Engineer: The target is an Lrp/AsnC family transcriptional regulator from Brevibacterium: MADVALDAIDRQLLRLLDADARASGRTLARRLRVAESTVALRIRRLVSTGVIAKFGITVDKDRIGLPLEAMVSCQIGHLDRTAIAALRRDAPTWPGVLSVFHMAGSDDFIIHVVATDADALRDFVVDNLASHPAITRTQTNLVFENLPGTGWATALDAD

The starting design is a 65-residue minibinder: SERAERREAWGELFIELVRLVQKLRAIDPSPADEEPLRHISYGEGGIEELRRQIREIRAALEARR

Computed backbone of the complex, before any changes:
Amino acid sequence: MADVALDAIDRQLLRLLDADARASGRTLARRLRVAESTVALRIRRLVSTGVIAKFGITVDKDRIGLPLEAMVSCQIGHLDRTAIAALRRDAPTWPGVLSVFHMAGSDDFIIHVVATDADALRDFVVDNLASHPAITRTQTNLVFENLPGTGWATALDAD
Amino acid sequence: SERAERREAWGELFIELVRLVQKLRAIDPSPADEEPLRHISYGEGGIEELRRQIREIRAALEARR
């Protein structure tokens, strides 16, 4: 179920939607050289199978009052599987969290977070992580720039 | 408690360091002028490390006055 067979039309459809998710079915059909009904059916299938996880927006976080961005790394005590499971479940739900990376290596998690200011970032770290008895250390690194990459499609093209 | 007081002091230093780093970055877009920022590791090493990092950033800010 994790593997869905994608044909060339599916892959190009995904690229077009990644570039402009608001592209009309007519525009997509013309560029893919298929019927509009085929585009609609394929999008529905890509969504229902989970290949398209979400339609969303990307915002400039400075412009909406969230200019402080950080990566917060933490370590959990050796063999504390209960604390790991709880963090995996809970950290993605904390306000301001953009993503949570469960890591191989010395840090167990890296939490990508945004905040309104230094006070809010300190409260995030203290309230959620530094005060937690299972967490043995935390480290915060400010993100000065978050530069968009060329995306997943270019990795597929390089094959 | 002493543990609670230490946590509070750490948090205040954390806030100060973050604010100082933001100030330095706002006035210093040059890579050469970002050298003090390249050696900062927020919070690792406790209160004394935070104090050392704060001194370093304050010195960098004063050098640019």

Where do they meet?

Analyst: The target offers a helical stretch from Ala118 to Ser131, a strand from Arg137 to Leu142, and nearby Leu68 and Phe144. The binder's first helix lies across this surface, while its short strand pairs with the target's. These structures and all the outcomes are predictions, untested by experiment.

Engineer: The first round is I15H. Ile15, in the binder's first helix, rests against target Ala118, Asp119 and Arg122. How would you characterise the impact on the bound state?

Analyst: It is predicted to be destabilised, so the starting design remains the current lead. The variant has no reliable pose, but a polar ring may fit this spot less well than an aliphatic side chain.

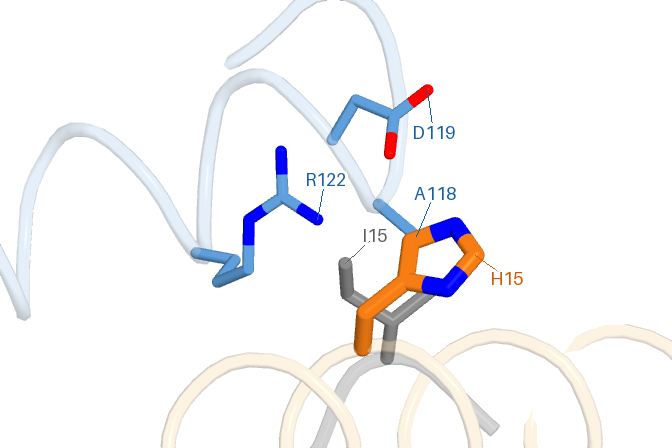
I15H beside target Ala118, Asp119 and Arg122, with the old side chain gray, the new one orange and target residues blue. Only one of the repeated predictions is pictured each time, with dashes for its possible hydrogen bonds; some don't hold up in repeat predictions, and the text doesn't count them.

Engineer: Binder Glu44, in a loop, forms a salt bridge with target Arg137. Does E44Q weaken the interaction?

Analyst: No, the predicted interaction is essentially unaffected, and Glu44 stays. The variant's pose is uncertain, though the result suggests that this charge contributes little.

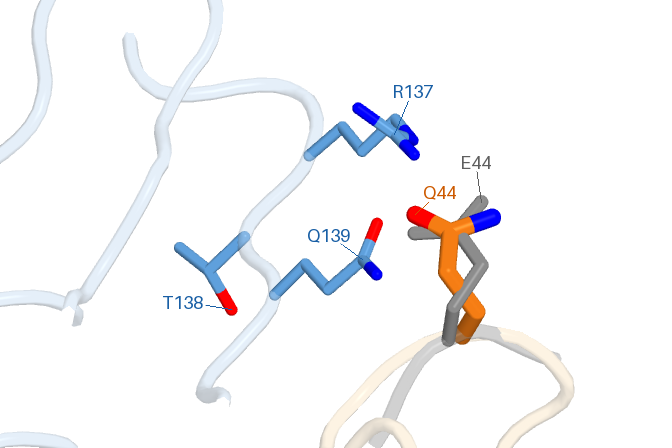
E44Q with target Arg137, Thr138 and Gln139.

Engineer: Glu34, in the binder's second helix, has no stable contact with the target. Does E34L outperform the current lead?

Analyst: Yes, by a large predicted margin, and it becomes the current lead. Leu34 makes no stable contact either, but the strand pairing shifts. Binder Ile40 takes over from Tyr42 as the backbone partner of target Thr140, and Tyr42 moves against Ala130. Binder His39 now meets Gln139, while Ser41 loses its hydrogen bond there. The benefit may be indirect, with leucine changing how the second helix settles.

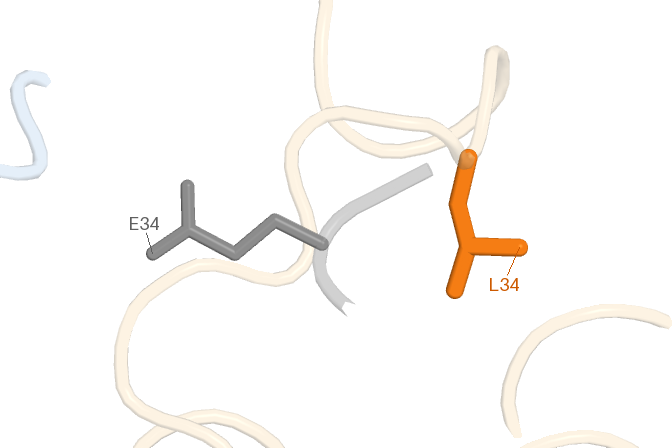
E34L, with the old binder laid onto the new pose and no target residue close enough to draw.

Engineer: In the binder's strand, His39 touches target Gln139 and Ile40 pairs with Thr140. What do H39R and I40V together do to the bound state?

Analyst: They are predicted to destabilise it, and neither is kept. Arg39 adds a hydrogen bond to Gln139 and Val40 preserves the backbone pairing, so the contacts do not explain the decline.

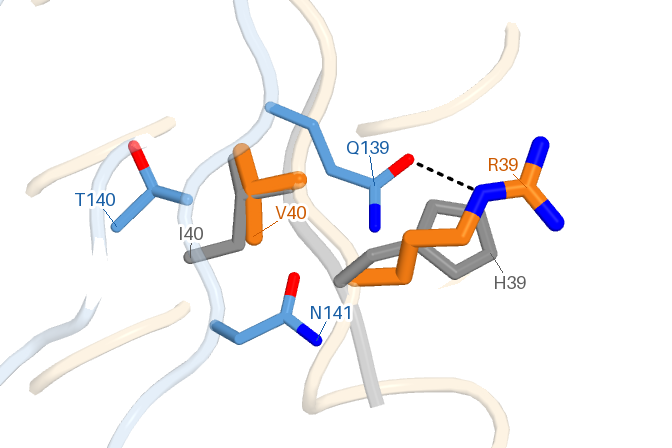
H39R and I40V with target Gln139, Thr140 and Asn141.

Engineer: Arg38, in the binder's second helix, makes a backbone hydrogen bond to target Asn141. Does R38Y weaken the interaction?

Analyst: No, computed binding is about the same, and the current lead stands. Tyr38 has no lasting target contact, while binder Phe14 gains one with Val125. The bond to Asn141 seems dispensable, or its loss is offset.

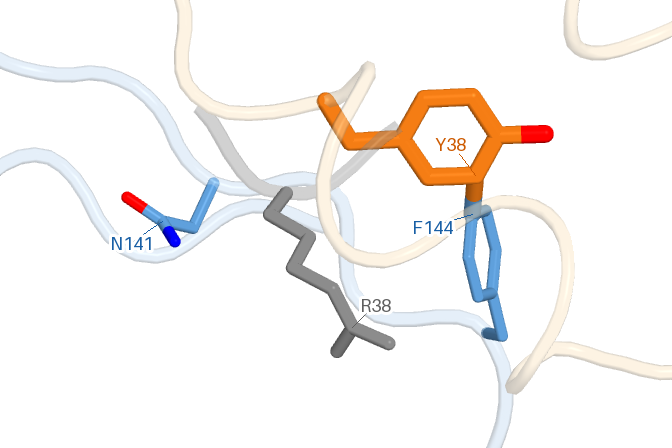
R38Y with target Asn141 and Phe144.

Engineer: Next are F14D and V21E, in the binder's first helix. Phe14 sits against target Leu121, Arg122 and Thr140, and Val21 against Leu142 and Phe144. Does this variant outperform the current lead?

Analyst: No, it is predicted to underperform badly, with no dependable pose. Both replacements put a carboxylate against largely nonpolar surface, where shedding water is probably costly. Their separate shares are unknown.

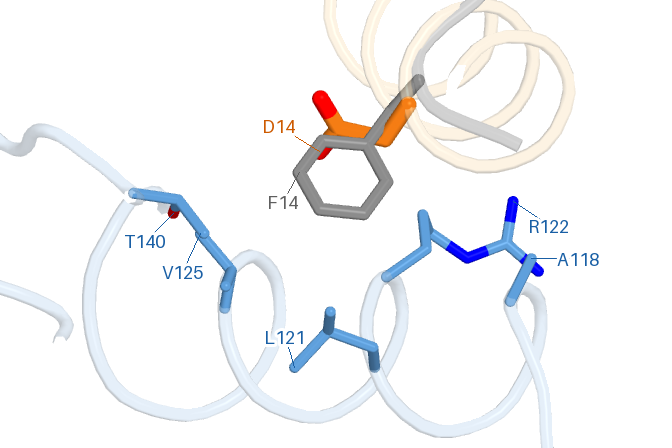
F14D, with the variant laid onto the earlier design's pose, beside target Ala118, Leu121, Arg122, Val125 and Thr140.

Engineer: F14W changes that same phenylalanine, and P31L changes a second-helix proline with no regular target contact. How does the bound state respond?

Analyst: It is greatly destabilised in the prediction, and no clear pose emerges. Tryptophan may be too bulky for the space beside target Leu121, although losing the proline could also disturb the binder.

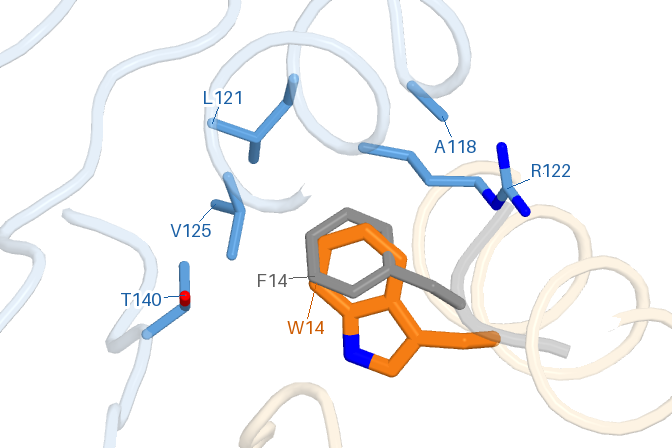
F14W with target Ala118, Leu121, Arg122, Val125 and Thr140.

Engineer: Does F14L alone, at that contact with target Leu121, Arg122 and Thr140, weaken the interaction?

Analyst: Yes, predicted binding weakens sharply, so Phe14 stays. The variant cannot be placed reliably. Since leucine is also hydrophobic, the likely requirement is the size and flat shape of the phenyl ring.

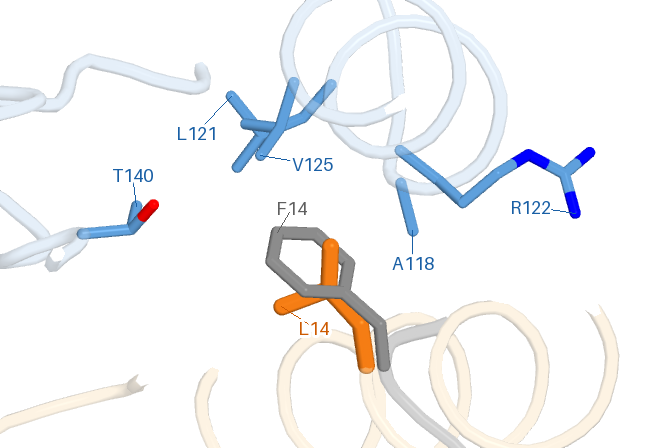
F14L with target Ala118, Leu121, Arg122, Val125 and Thr140.

Engineer: Now F14Q comes with V18M. Binder Val18, one helical turn from Phe14, touches target Leu68 and Ala118. Does the pair bind better than the current lead?

Analyst: No, it is predicted to do far worse, again without a trustworthy pose. Losing the phenyl ring could account for that, so this round says little about methionine.

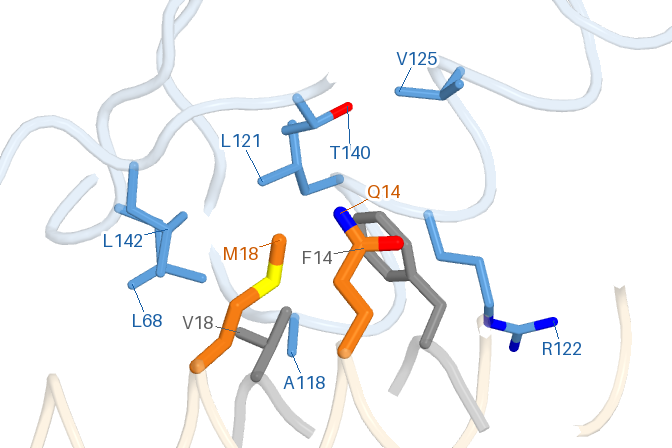
V18M and F14Q with target residues including Leu68, Ala118, Leu121 and Thr140.

Engineer: I15V returns to the binder isoleucine lying against target Ala118, Asp119 and Arg122. What is its impact on the bound state?

Analyst: The modelled bound state is stabilised, and this becomes the current lead, with E34L retained. Val15 keeps the same partners, and binder Arg7 gains contact with Ala130. Given the histidine result, a compact aliphatic side chain may let the helix seat more comfortably.

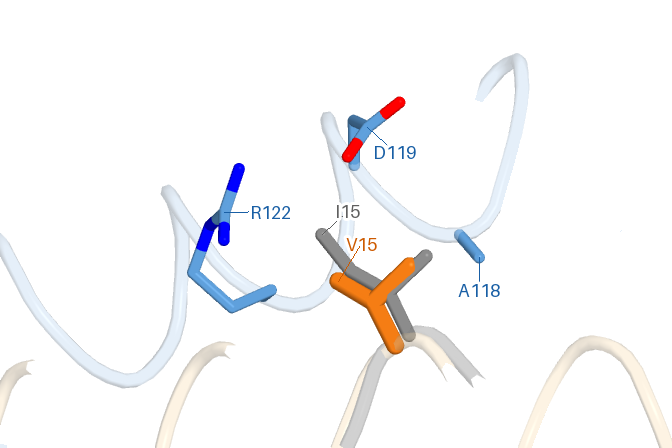
I15V with target Ala118, Asp119 and Arg122.

Engineer: Binder Arg7, early in the first helix, lies along target Val126, Ala130 and Ser131, while Ile40 pairs with Thr140. Do R7L and I40Q weaken the interaction?

Analyst: Yes, they are predicted to, and both are dropped. Leu7 keeps the arginine's partners, but Gln40 loses the backbone bond and only grazes the target strand. Binder Val15 also loses Asp119, and His39 loses Gln139. Looser strand pairing is a plausible cause, though neither replacement is isolated.

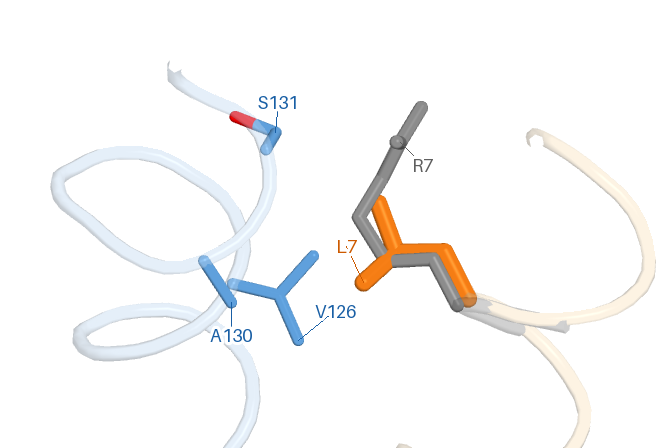
R7L with target Val126, Ala130 and Ser131.

Engineer: Ser41, in the binder's strand, only brushes target Thr138 and Gln139. Does S41P outperform the current lead?

Analyst: No, they are expected to perform alike, so serine stays. Proline makes similarly faint contact. Binder Arg25 gains a salt bridge to target Asp62, Val18 reaches Leu142 and Ile40 settles against Thr140, while Arg7 loses Ala130 and Ser131. These shifts may cancel out.

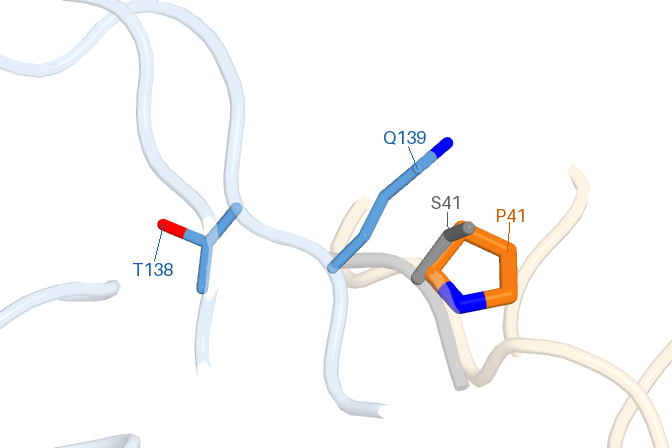
S41P with target Thr138 and Gln139.

Engineer: Arg25, late in the binder's first helix, leans on target Phe144 and hydrogen-bonds to its backbone. How does R25Y affect the bound state?

Analyst: The computed bound state is destabilised, and Arg25 stays. Tyrosine still touches Phe144 but lacks the hydrogen bond, and a bond from binder His39 to Gln139 also disappears. Arginine's long, flexible side chain probably suits packing and donating a bond at once.

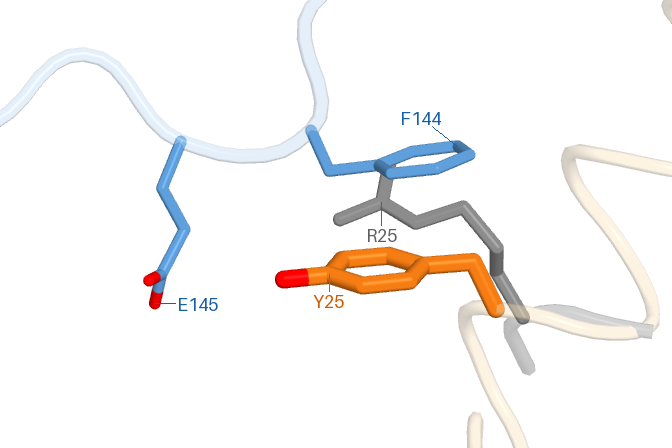
R25Y with target Phe144 and Glu145.

Engineer: Trp10, in the binder's first helix, covers target Val125 and Val126, and Arg38 bonds to Asn141. Do W10Y and R38Y weaken the interaction?

Analyst: Yes, predicted binding weakens, and neither is kept. Tyr10 reaches only Val126, and Tyr38 hardly meets Asn141, with mixed gains and losses elsewhere. Because R38Y alone is neutral in an earlier lead, suspicion falls on the smaller ring at position 10, though the backgrounds differ.

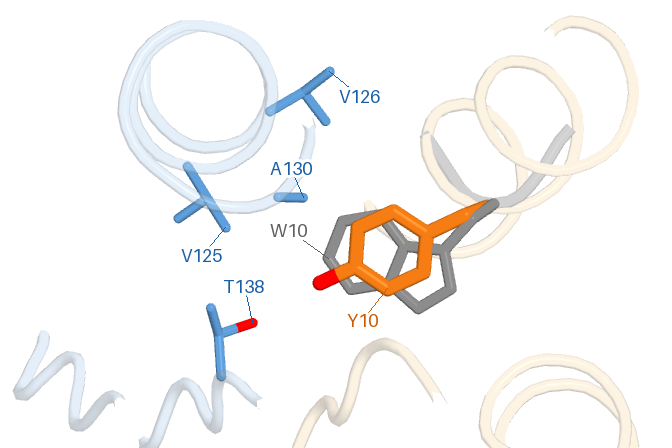
W10Y with target Val125, Val126, Ala130 and Thr138.

Engineer: R19L replaces the first-helix arginine that forms a salt bridge with target Asp119, and R38K changes the residue bonded to Asn141. Does this variant outperform the current lead?

Analyst: No, it underperforms in the prediction. Leu19 touches Ala118 but cannot form the salt bridge, Lys38 only skims Asn141, and binder Val15 loses Asp119. The missing charge pair is a likely contributor, although the two effects cannot be separated.

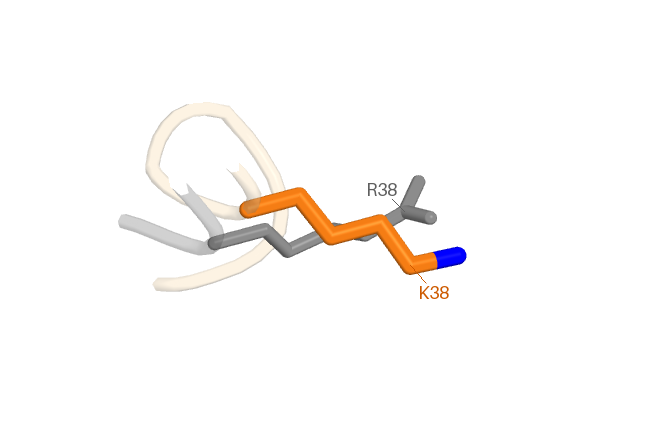
R38K, with no target residue close enough to draw.

Engineer: What does I40H alone, at the binder's backbone pairing with target Thr140, do to the bound state?

Analyst: It is predicted to destabilise it greatly, so Ile40 stays. His40 loses the pairing and scarcely reaches Gln139. Side chains can govern backbone bonds: isoleucine and valine, both beta-branched, favor strand geometry and keep this one, whereas glutamine and histidine lose it. That preference may underlie the result.

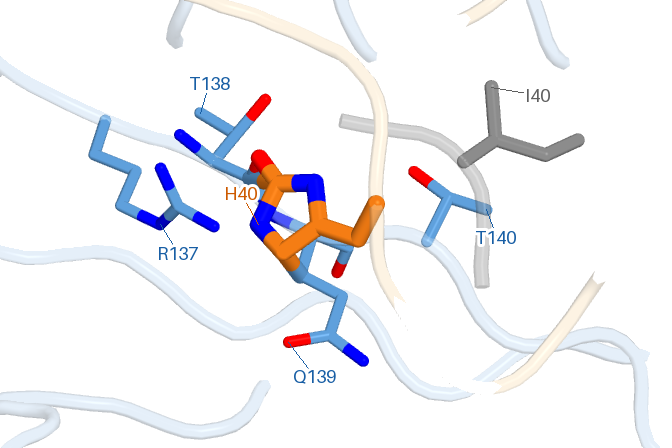
I40H with target Arg137, Thr138, Gln139 and Thr140.

Engineer: In the current lead's second helix, Leu37 has no persistent target contact, and Arg38 has its backbone bond to Asn141. Do L37F and R38A weaken the interaction?

Analyst: No, the predicted interaction tightens, and both are carried forward. Ala38 pairs backbone to backbone with target Leu142 and nestles against Phe144, while Phe37 lightly touches Leu142. Binder His39 loses its hydrogen bond to Gln139. A small residue at 38 may let the backbone approach more closely, but the credit belongs to the pair.

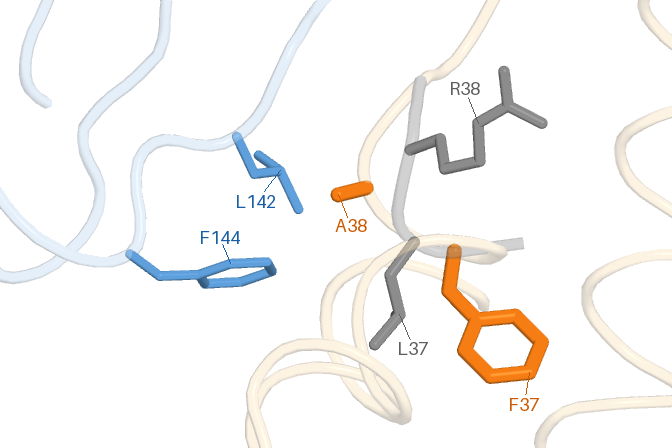
R38A and L37F, with the old binder laid onto the new pose, beside target Leu142 and Phe144.

Engineer: Which design is best overall?

Analyst: The one carrying I15V, E34L, L37F and R38A. It is predicted to bind far better than the start, with a confidently modelled interface. Its sequence is: SERAERREAWGELFVELVRLVQKLRAIDPSPADLEPFAHISYGEGGIEELRRQIREIRAALEARR

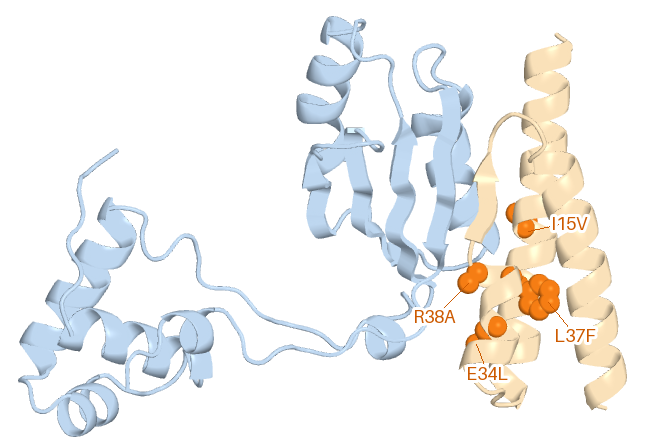
The whole final complex, with the target pale blue, the binder pale orange and side chains that differ from the start as orange spheres.

Engineer: What does this target want from a binder?

Analyst: The predictions favor a helix with a closely fitted hydrophobic face. Binder Phe14 is central, against target Leu121, Arg122 and Thr140. Around it, they favor a broad Trp10 over target Val125 and Val126 and a compact Val15 beside Ala118, with binder Val18 and Val21 covering Leu68, Leu142 and Phe144. Arginine appears to suit binder positions 19 and 25, bonding to target Asp119 and the Phe144 backbone.

They also favor backbone pairing along the target strand: binder Ala38 with Leu142, Ile40 with Thr140, and Tyr42 with Thr138. Alanine at 38 is favored together with Phe37, and leucine is strongly preferred to glutamate at 34, where it touches target Phe144 in the final design. Binder positions 41 and 44 tolerate the replacements tried.

The predictions argue against replacing Phe14, putting histidine at 15 or 40, or giving up the polar bonds of Arg19 and Arg25 for packing alone.